Mutating a nanobody against a Hypocreales kinase domain protein

The target is a protein kinase domain-containing protein from Hypocreales: MAEEYDEGNWRQISVKFRFHGNTVLAAGDWSDREHPNVLRLTIIRSSFDQAIISILLALPYTFQNFARALFPGYFLPSRIVLKKMKPEWDEEFDNEVRMYDRLRSVQGHLIPICYGLAWCDGKRALLLSEVNGVLPFEQPLDSPLDADEFCRRLRAAYGELGSFGLMYGDPKLDNYLLVDDRIVIVDLESAEEAEEEGAIERVVESNVEFARDRYRSYLKNRYELM

The starting binder is a 120-residue nanobody: QVQLVESGGGLVQAGGSLRLSCAASGFISRSNVMGWYRQAPGKQRELVAAITGTGSIKYADFVEGRFTISRGNAKNTVYLQMNSLSVEDTAVYYCATWYYDSDGPAEVYWGQGTQVTVSS

A model of the two together, with the target as the first chain:
Amino acid sequence: MAEEYDEGNWRQISVKFRFHGNTVLAAGDWSDREHPNVLRLTIIRSSFDQAIISILLALPYTFQNFARALFPGYFLPSRIVLKKMKPEWDEEFDNEVRMYDRLRSVQGHLIPICYGLAWCDGKRALLLSEVNGVLPFEQPLDSPLDADEFCRRLRAAYGELGSFGLMYGDPKLDNYLLVDDRIVIVDLESAEEAEEEGAIERVVESNVEFARDRYRSYLKNRYELM
Amino acid sequence: QVQLVESGGGLVQAGGSLRLSCAASGFISRSNVMGWYRQAPGKQRELVAAITGTGSIKYADFVEGRFTISRGNAKNTVYLQMNSLSVEDTAVYYCATWYYDSDGPAEVYWGQGTQVTVSS
């Protein structure tokens, strides 16, 4: 593990990563214990960087588009997610990169926005939007979604994947963010192409039932603790 | 593994105030709930207040606006400000944290407890 990771503890960290030839400085923390490779970061920009950004944003729109292609680091939002490749998980990482490209039309809706590849701590990384939502486990204590509504939203999200010929292989509850009245899927490592049309429906049914069972257990445990 | 250390308990006269603190060591995420429970002699442990990593708060009905739960700047510290204390609030107060695992039941971690005694 890199020196920036404290065993068994969350800590505020400073991170540097390379993005399109530029070094970007950021601060933040790990997303959670089970995903130490995922960092939620605030990009740190100097007064000089801020001046450059102001100049770039004052340009005519067509020139801004050109500037975004040349200096994409200056156009990153201040909050981002850095998802580093896990050791020995090259195939899963490559698959996730491919899925973000394939699902480009639904970025910012079904899945996070992908800003591109970065390099951090000697590893490839994905640079993703911070989705403004909550995990099922982070819902307000008094008013969580009932299981039927959760599953309805989940089935809708899987239906969108299915329209691309894709199915999802890892139905863990921590892969779903609740955003308004829908679900955003935040881990595409296990997404895969269906070999036949009927396979999508079978996998969706299995995953929804698995998720329903886990969600009911969460609601029960939560109720009993409250 | 998470360890919780409570402080701030003691003896106080009815109508008085105390502030309890709890510091957690170990892994705490945004999905963790932190809270306070209490147990009087011969009674079952009961929830007093809980706060999520996103700031959602729940109080037990008996609190009736007298107590306030809050988090420190680091998400690993939680406080319970107790005002207008009565003899009925006498109990051992426990800090607790729990999180939900998508594969299994929630794990609950408890502190050692701190005694709160309210004299009439």

The site combines a helical stretch of the target, from R214 to L225, with loops that include W30 to R33, F137 to L141 and K172 to D174. Numbering runs sequentially along each chain, with no antibody scheme. Every structure, gain, loss and neutral effect here is computed rather than measured. Each mutant is built on, and compared with, the best design so far, which we call the working design.

We begin with S56F and W98L. In CDR2, S56 hydrogen bonds to the backbone of target L141, while W98 in CDR3 rests on target L225. The predicted outcome is a loss of binding. The mutant cannot be placed reliably on the target, so its contacts offer no explanation, and we keep the starting design.

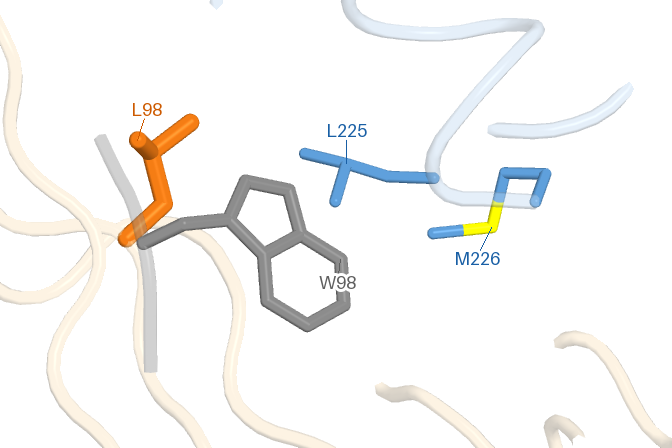
W98L, overlaid on the earlier pose near target L225 and M226, with the old side chain gray, the new one orange and target residues blue. Dashes in these pictures mark polar contacts in a single prediction; some don't hold up in repeat predictions, and the text doesn't count them.

S29Y changes a CDR1 serine that only grazes target W10 and D32. The computed binding verdict is neutral. The tyrosine lies against target D32 and R33, and binder Y99 gains a hydrogen bond to that arginine. The added contacts apparently buy little, and S29 stays.

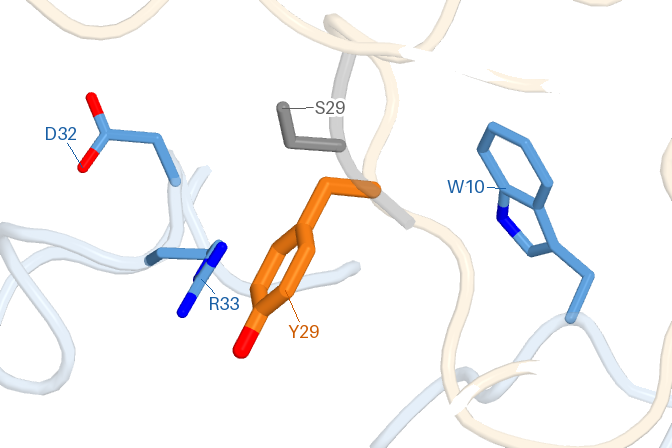
S29Y beside target W10, D32 and R33.

F27H and R30Y both alter CDR1, where F27 leans on target R33 and R30 touches the like-charged target R40. Binding is predicted to deteriorate. No dependable pose emerges, so we can say only that any relief of charge repulsion fails to carry the pair.

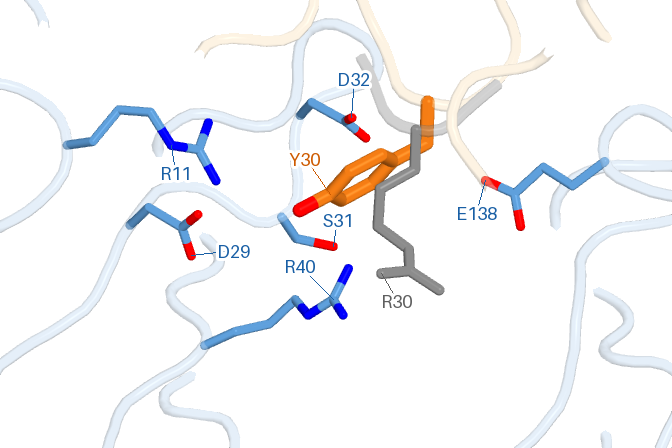
R30Y with target D32, R40 and E138 among its neighbors.

R30Y now comes with W98N, replacing the arginine beside target R40 and the tryptophan on target L225. This yields a binder expected to grip far less firmly than the working design. Its placement is again uncertain. Trading a broad ring for a small polar amide could cost hydrophobic contact, but neither mutation is tested alone.

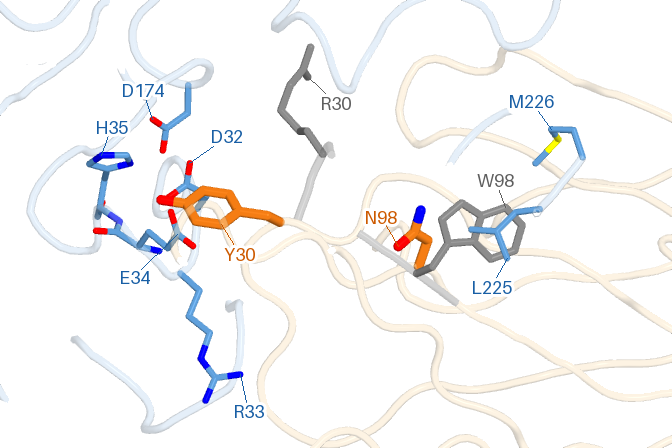
R30Y and W98N overlaid on the earlier pose, with target residues including D32, R33, L225 and M226.

Y100S removes a CDR3 ring that sits against target F137, Y218 and R222. In modelled binding, the result is parity with the working design. Serine keeps only the Y218 contact, while binder F27 picks up target Y5 and binder R30 picks up target E138, which may compensate. The mutation is not kept.

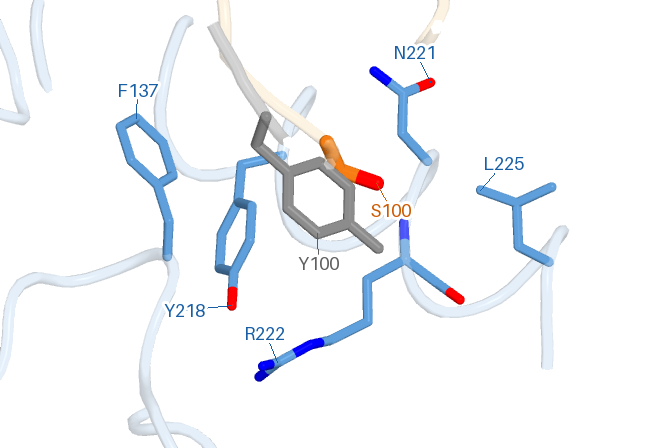
Y100S among target F137, Y218, N221, R222 and L225.

D101N neutralizes a CDR3 aspartate lying close to target E34. The outcome is a predicted gain in binding. The asparagine only brushes target E34 and F137, but elsewhere binder S31 hydrogen bonds to target E138, binder V33 meets target L141, and binder Y100 reaches target L225. The likely reason is that an amide of similar size removes the repulsion between two carboxylates. This mutant becomes the working design.

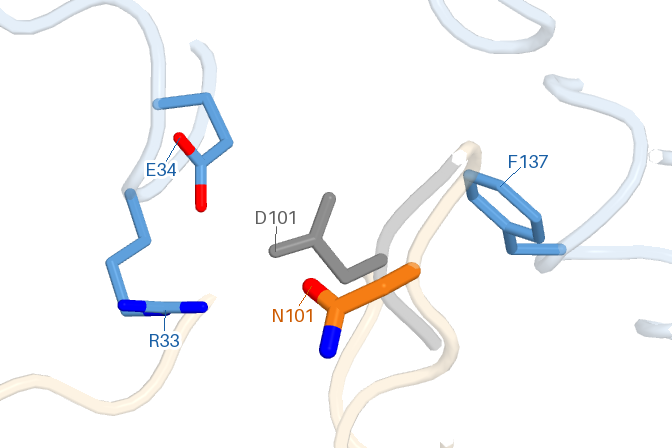
D101N near target R33, E34 and F137.

On that background come I57A and W98F. I57 in CDR2 hardly reaches target L141, whereas W98 now covers target L225 and M226. The predicted verdict is strongly unfavorable. A57 grazes target D142, and F98 keeps L225 but loses M226. Binder S102 gains contact with target F137, and binder D103 forms salt bridges to target K172 and R214, without rescuing the mutant. The smaller ring may cover too little, or the isoleucine may have supported CDR2.

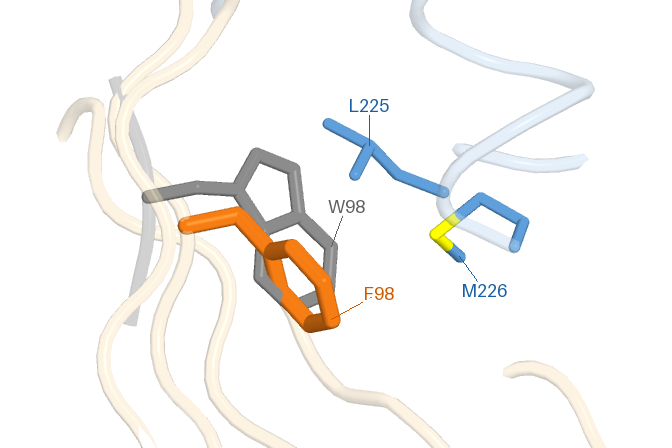
W98F beside target L225 and M226.

I28Q and W98Y change a CDR1 residue that now has no stable target contact, along with the tryptophan over target L225 and M226. Computed binding deteriorates sharply, and there is no trustworthy pose to inspect. Leucine, asparagine, phenylalanine and tyrosine at position 98 have all appeared in losing mutants. That suggests the full indole matters, although each came with a second mutation.

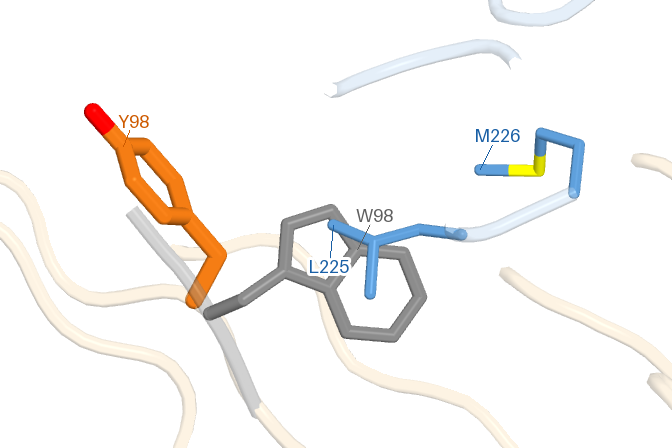
W98Y overlaid on the earlier pose, with target L225 and M226.

Next are F27M and G104T. In the working design F27 nestles against target W30, D32 and R33, and the backbone of G104 in CDR3 hydrogen bonds to target N221. The pair yields a binder predicted to hold far less firmly. M27 touches target G8 and R33, while T104 makes no lasting contact. Binder S31 also loses its bond to target E138, and binder S56 leaves target P140, hinting at a wider shift of the interface.

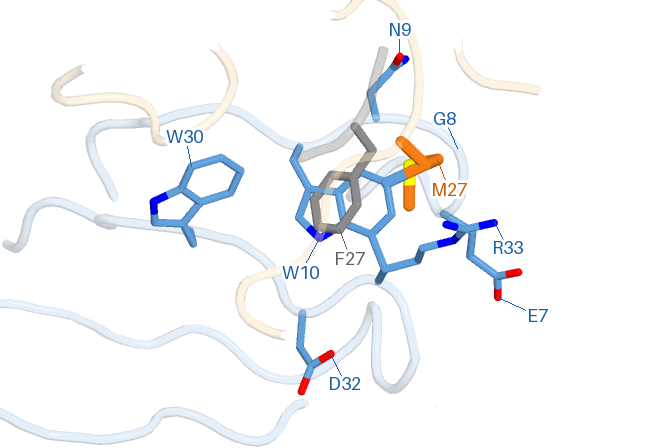
F27M with target residues including G8, W30, D32 and R33.

F27L and G104S replace the same ring on the target loop and the same glycine at target N221. The result is a large loss of modelled binding relative to the working design. L27 retains only target R33, S104 disengages, and binder Y37 takes over from Y100 on target L225. Both pairs fit a need for a flat ring at 27, for glycine's backbone freedom at 104, or for the two together.

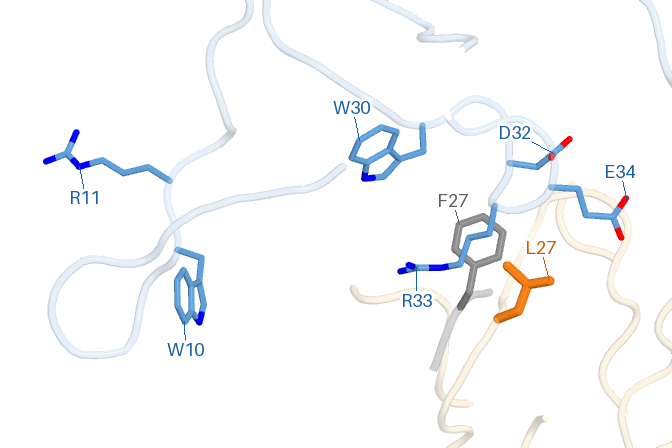
F27L with target residues including W10, W30, D32 and R33.

S31N lengthens the CDR1 serine that hydrogen bonds to target E138. The outcome is no real change in predicted binding. The asparagine rests against E138 instead, binder F27 and Y99 gain contacts with target Y5 and E34 respectively, and binder S56 loses target P140. These exchanges may cancel, and we keep the serine.

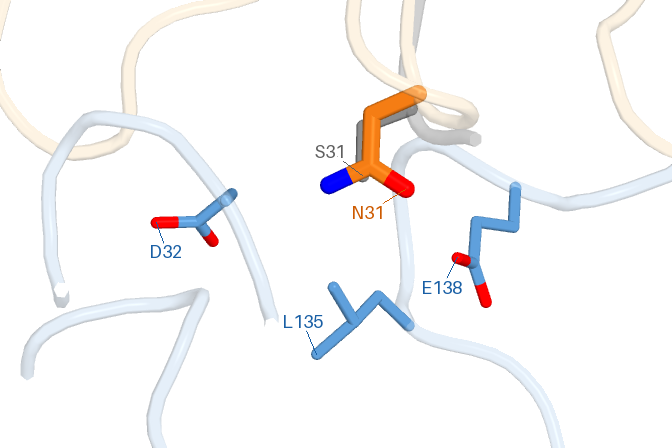
S31N near target D32, L135 and E138.

V33L and A50Y enlarge two binder residues: V33 in CDR1 touches target L141, and A50 in CDR2 just reaches target L141 and M226. The computed verdict is strongly unfavorable. With no credible pose, crowding around L141 is only a guess at the cause.

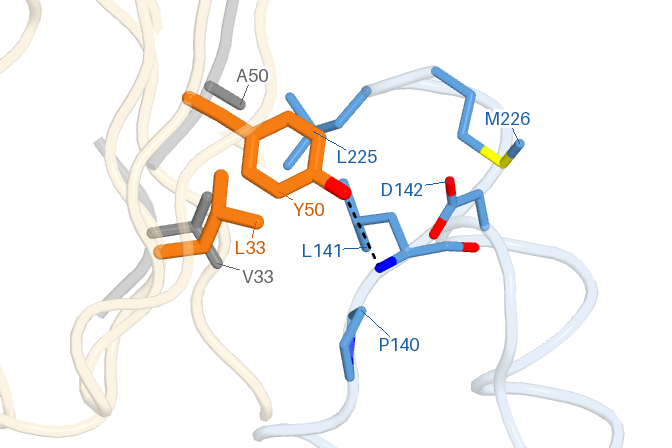
V33L and A50Y with target P140, L141, D142, L225 and M226.

S102A and V108I alter CDR3 residues that lie against target K172 and L225, respectively. Here binding is predicted to weaken. A102 only skims target F137, L173 and R214, and I108, though larger than valine, scarcely meets L225. Even these conservative substitutions seem to loosen the fit, and either could be responsible.

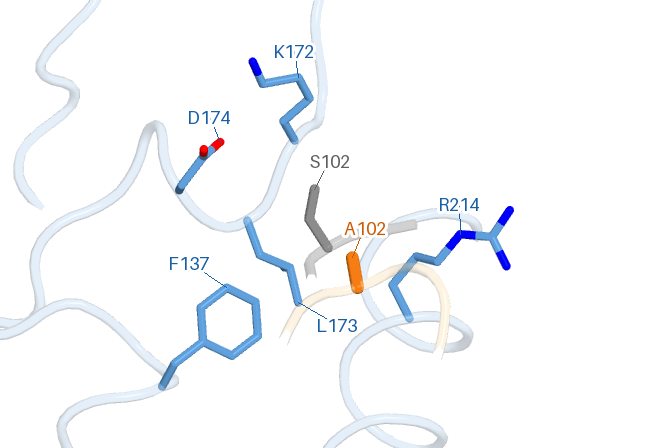
S102A among target F137, K172, L173, D174 and R214.

Y100F and P105D also fall in CDR3. Y100 contacts target F137, Y218, N221, R222 and L225, while P105 grazes target N221. They yield a binder expected to grip more firmly. F100 keeps all those partners except L225, and D105 hydrogen bonds to target S217. Binder S102 and G104 form backbone-to-backbone hydrogen bonds with target L173 and Y218, respectively, and binder D103 makes a salt bridge to target R214. Removing proline's constraint may let the loop settle against the helix, though the credit cannot be divided. Both mutations join the working design.

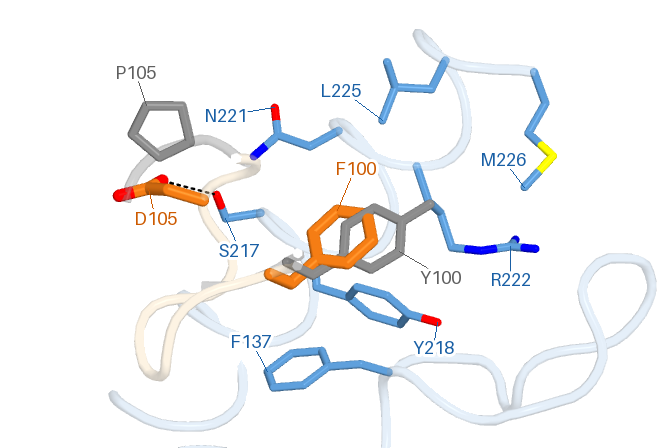
Y100F and P105D with target residues including F137, S217, Y218, N221 and R222.

T52L and E107I change a CDR2 threonine resting on target L141 and a CDR3 glutamate with no persistent target contact. In predicted binding, the result is a gain over the working design. L52 spans target E138 and L141, while I107 stays out of contact. Binder T54 and W98 gain contact with target E138 and M226, respectively, and binder V33 loses L141. Leucine plausibly fills this surface better, but an indirect effect of removing the glutamate's charge is also possible. Both are kept.

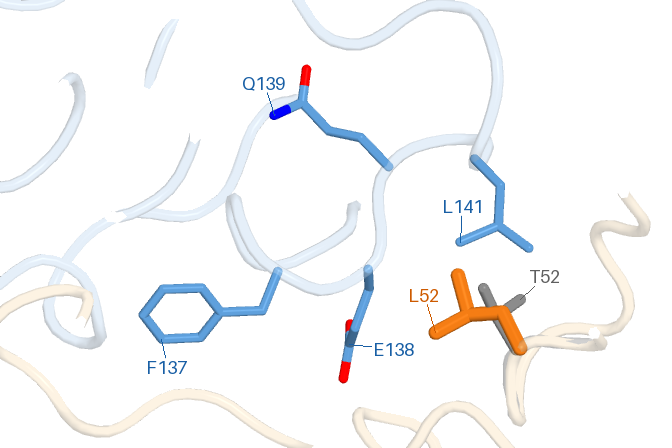
T52L beside target F137, E138, Q139 and L141.

The best design overall carries T52L, Y100F, D101N, P105D and E107I. It has a confidently modelled interface and is predicted to bind far better than the start.

Its sequence is: QVQLVESGGGLVQAGGSLRLSCAASGFISRSNVMGWYRQAPGKQRELVAAILGTGSIKYADFVEGRFTISRGNAKNTVYLQMNSLSVEDTAVYYCATWYFNSDGDAIVYWGQGTQVTVSS

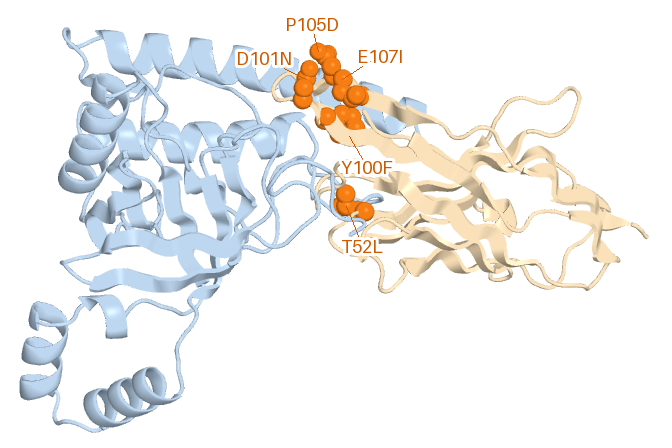
The whole final complex, with the target pale blue, the binder pale orange and side chains that differ from the start as orange spheres.

For this target, the predictions favor a binder whose CDR3 lies along the helix. That means tryptophan at 98 over target L225 and M226, valine at 108 beside it, and phenylalanine at 100 against target F137 and Y218, although serine is tolerated in place of the original tyrosine. Position 101 does better as a neutral amide than as an acid near target E34. Binder S102, D103 and G104 supply backbone hydrogen bonds and a salt bridge, in a loop with aspartate instead of proline at 105.

Outside CDR3, the favored design has phenylalanine at 27 against target D32 and R33, a small polar residue at 31 facing target E138, leucine at 52 across target E138 and L141, and serine at 56 bonding to the target backbone. The predictions argue against shrinking W98, replacing F27 and G104, or adding bulk at 33 and 50 together, with the caution that each of these warnings rests on paired mutations.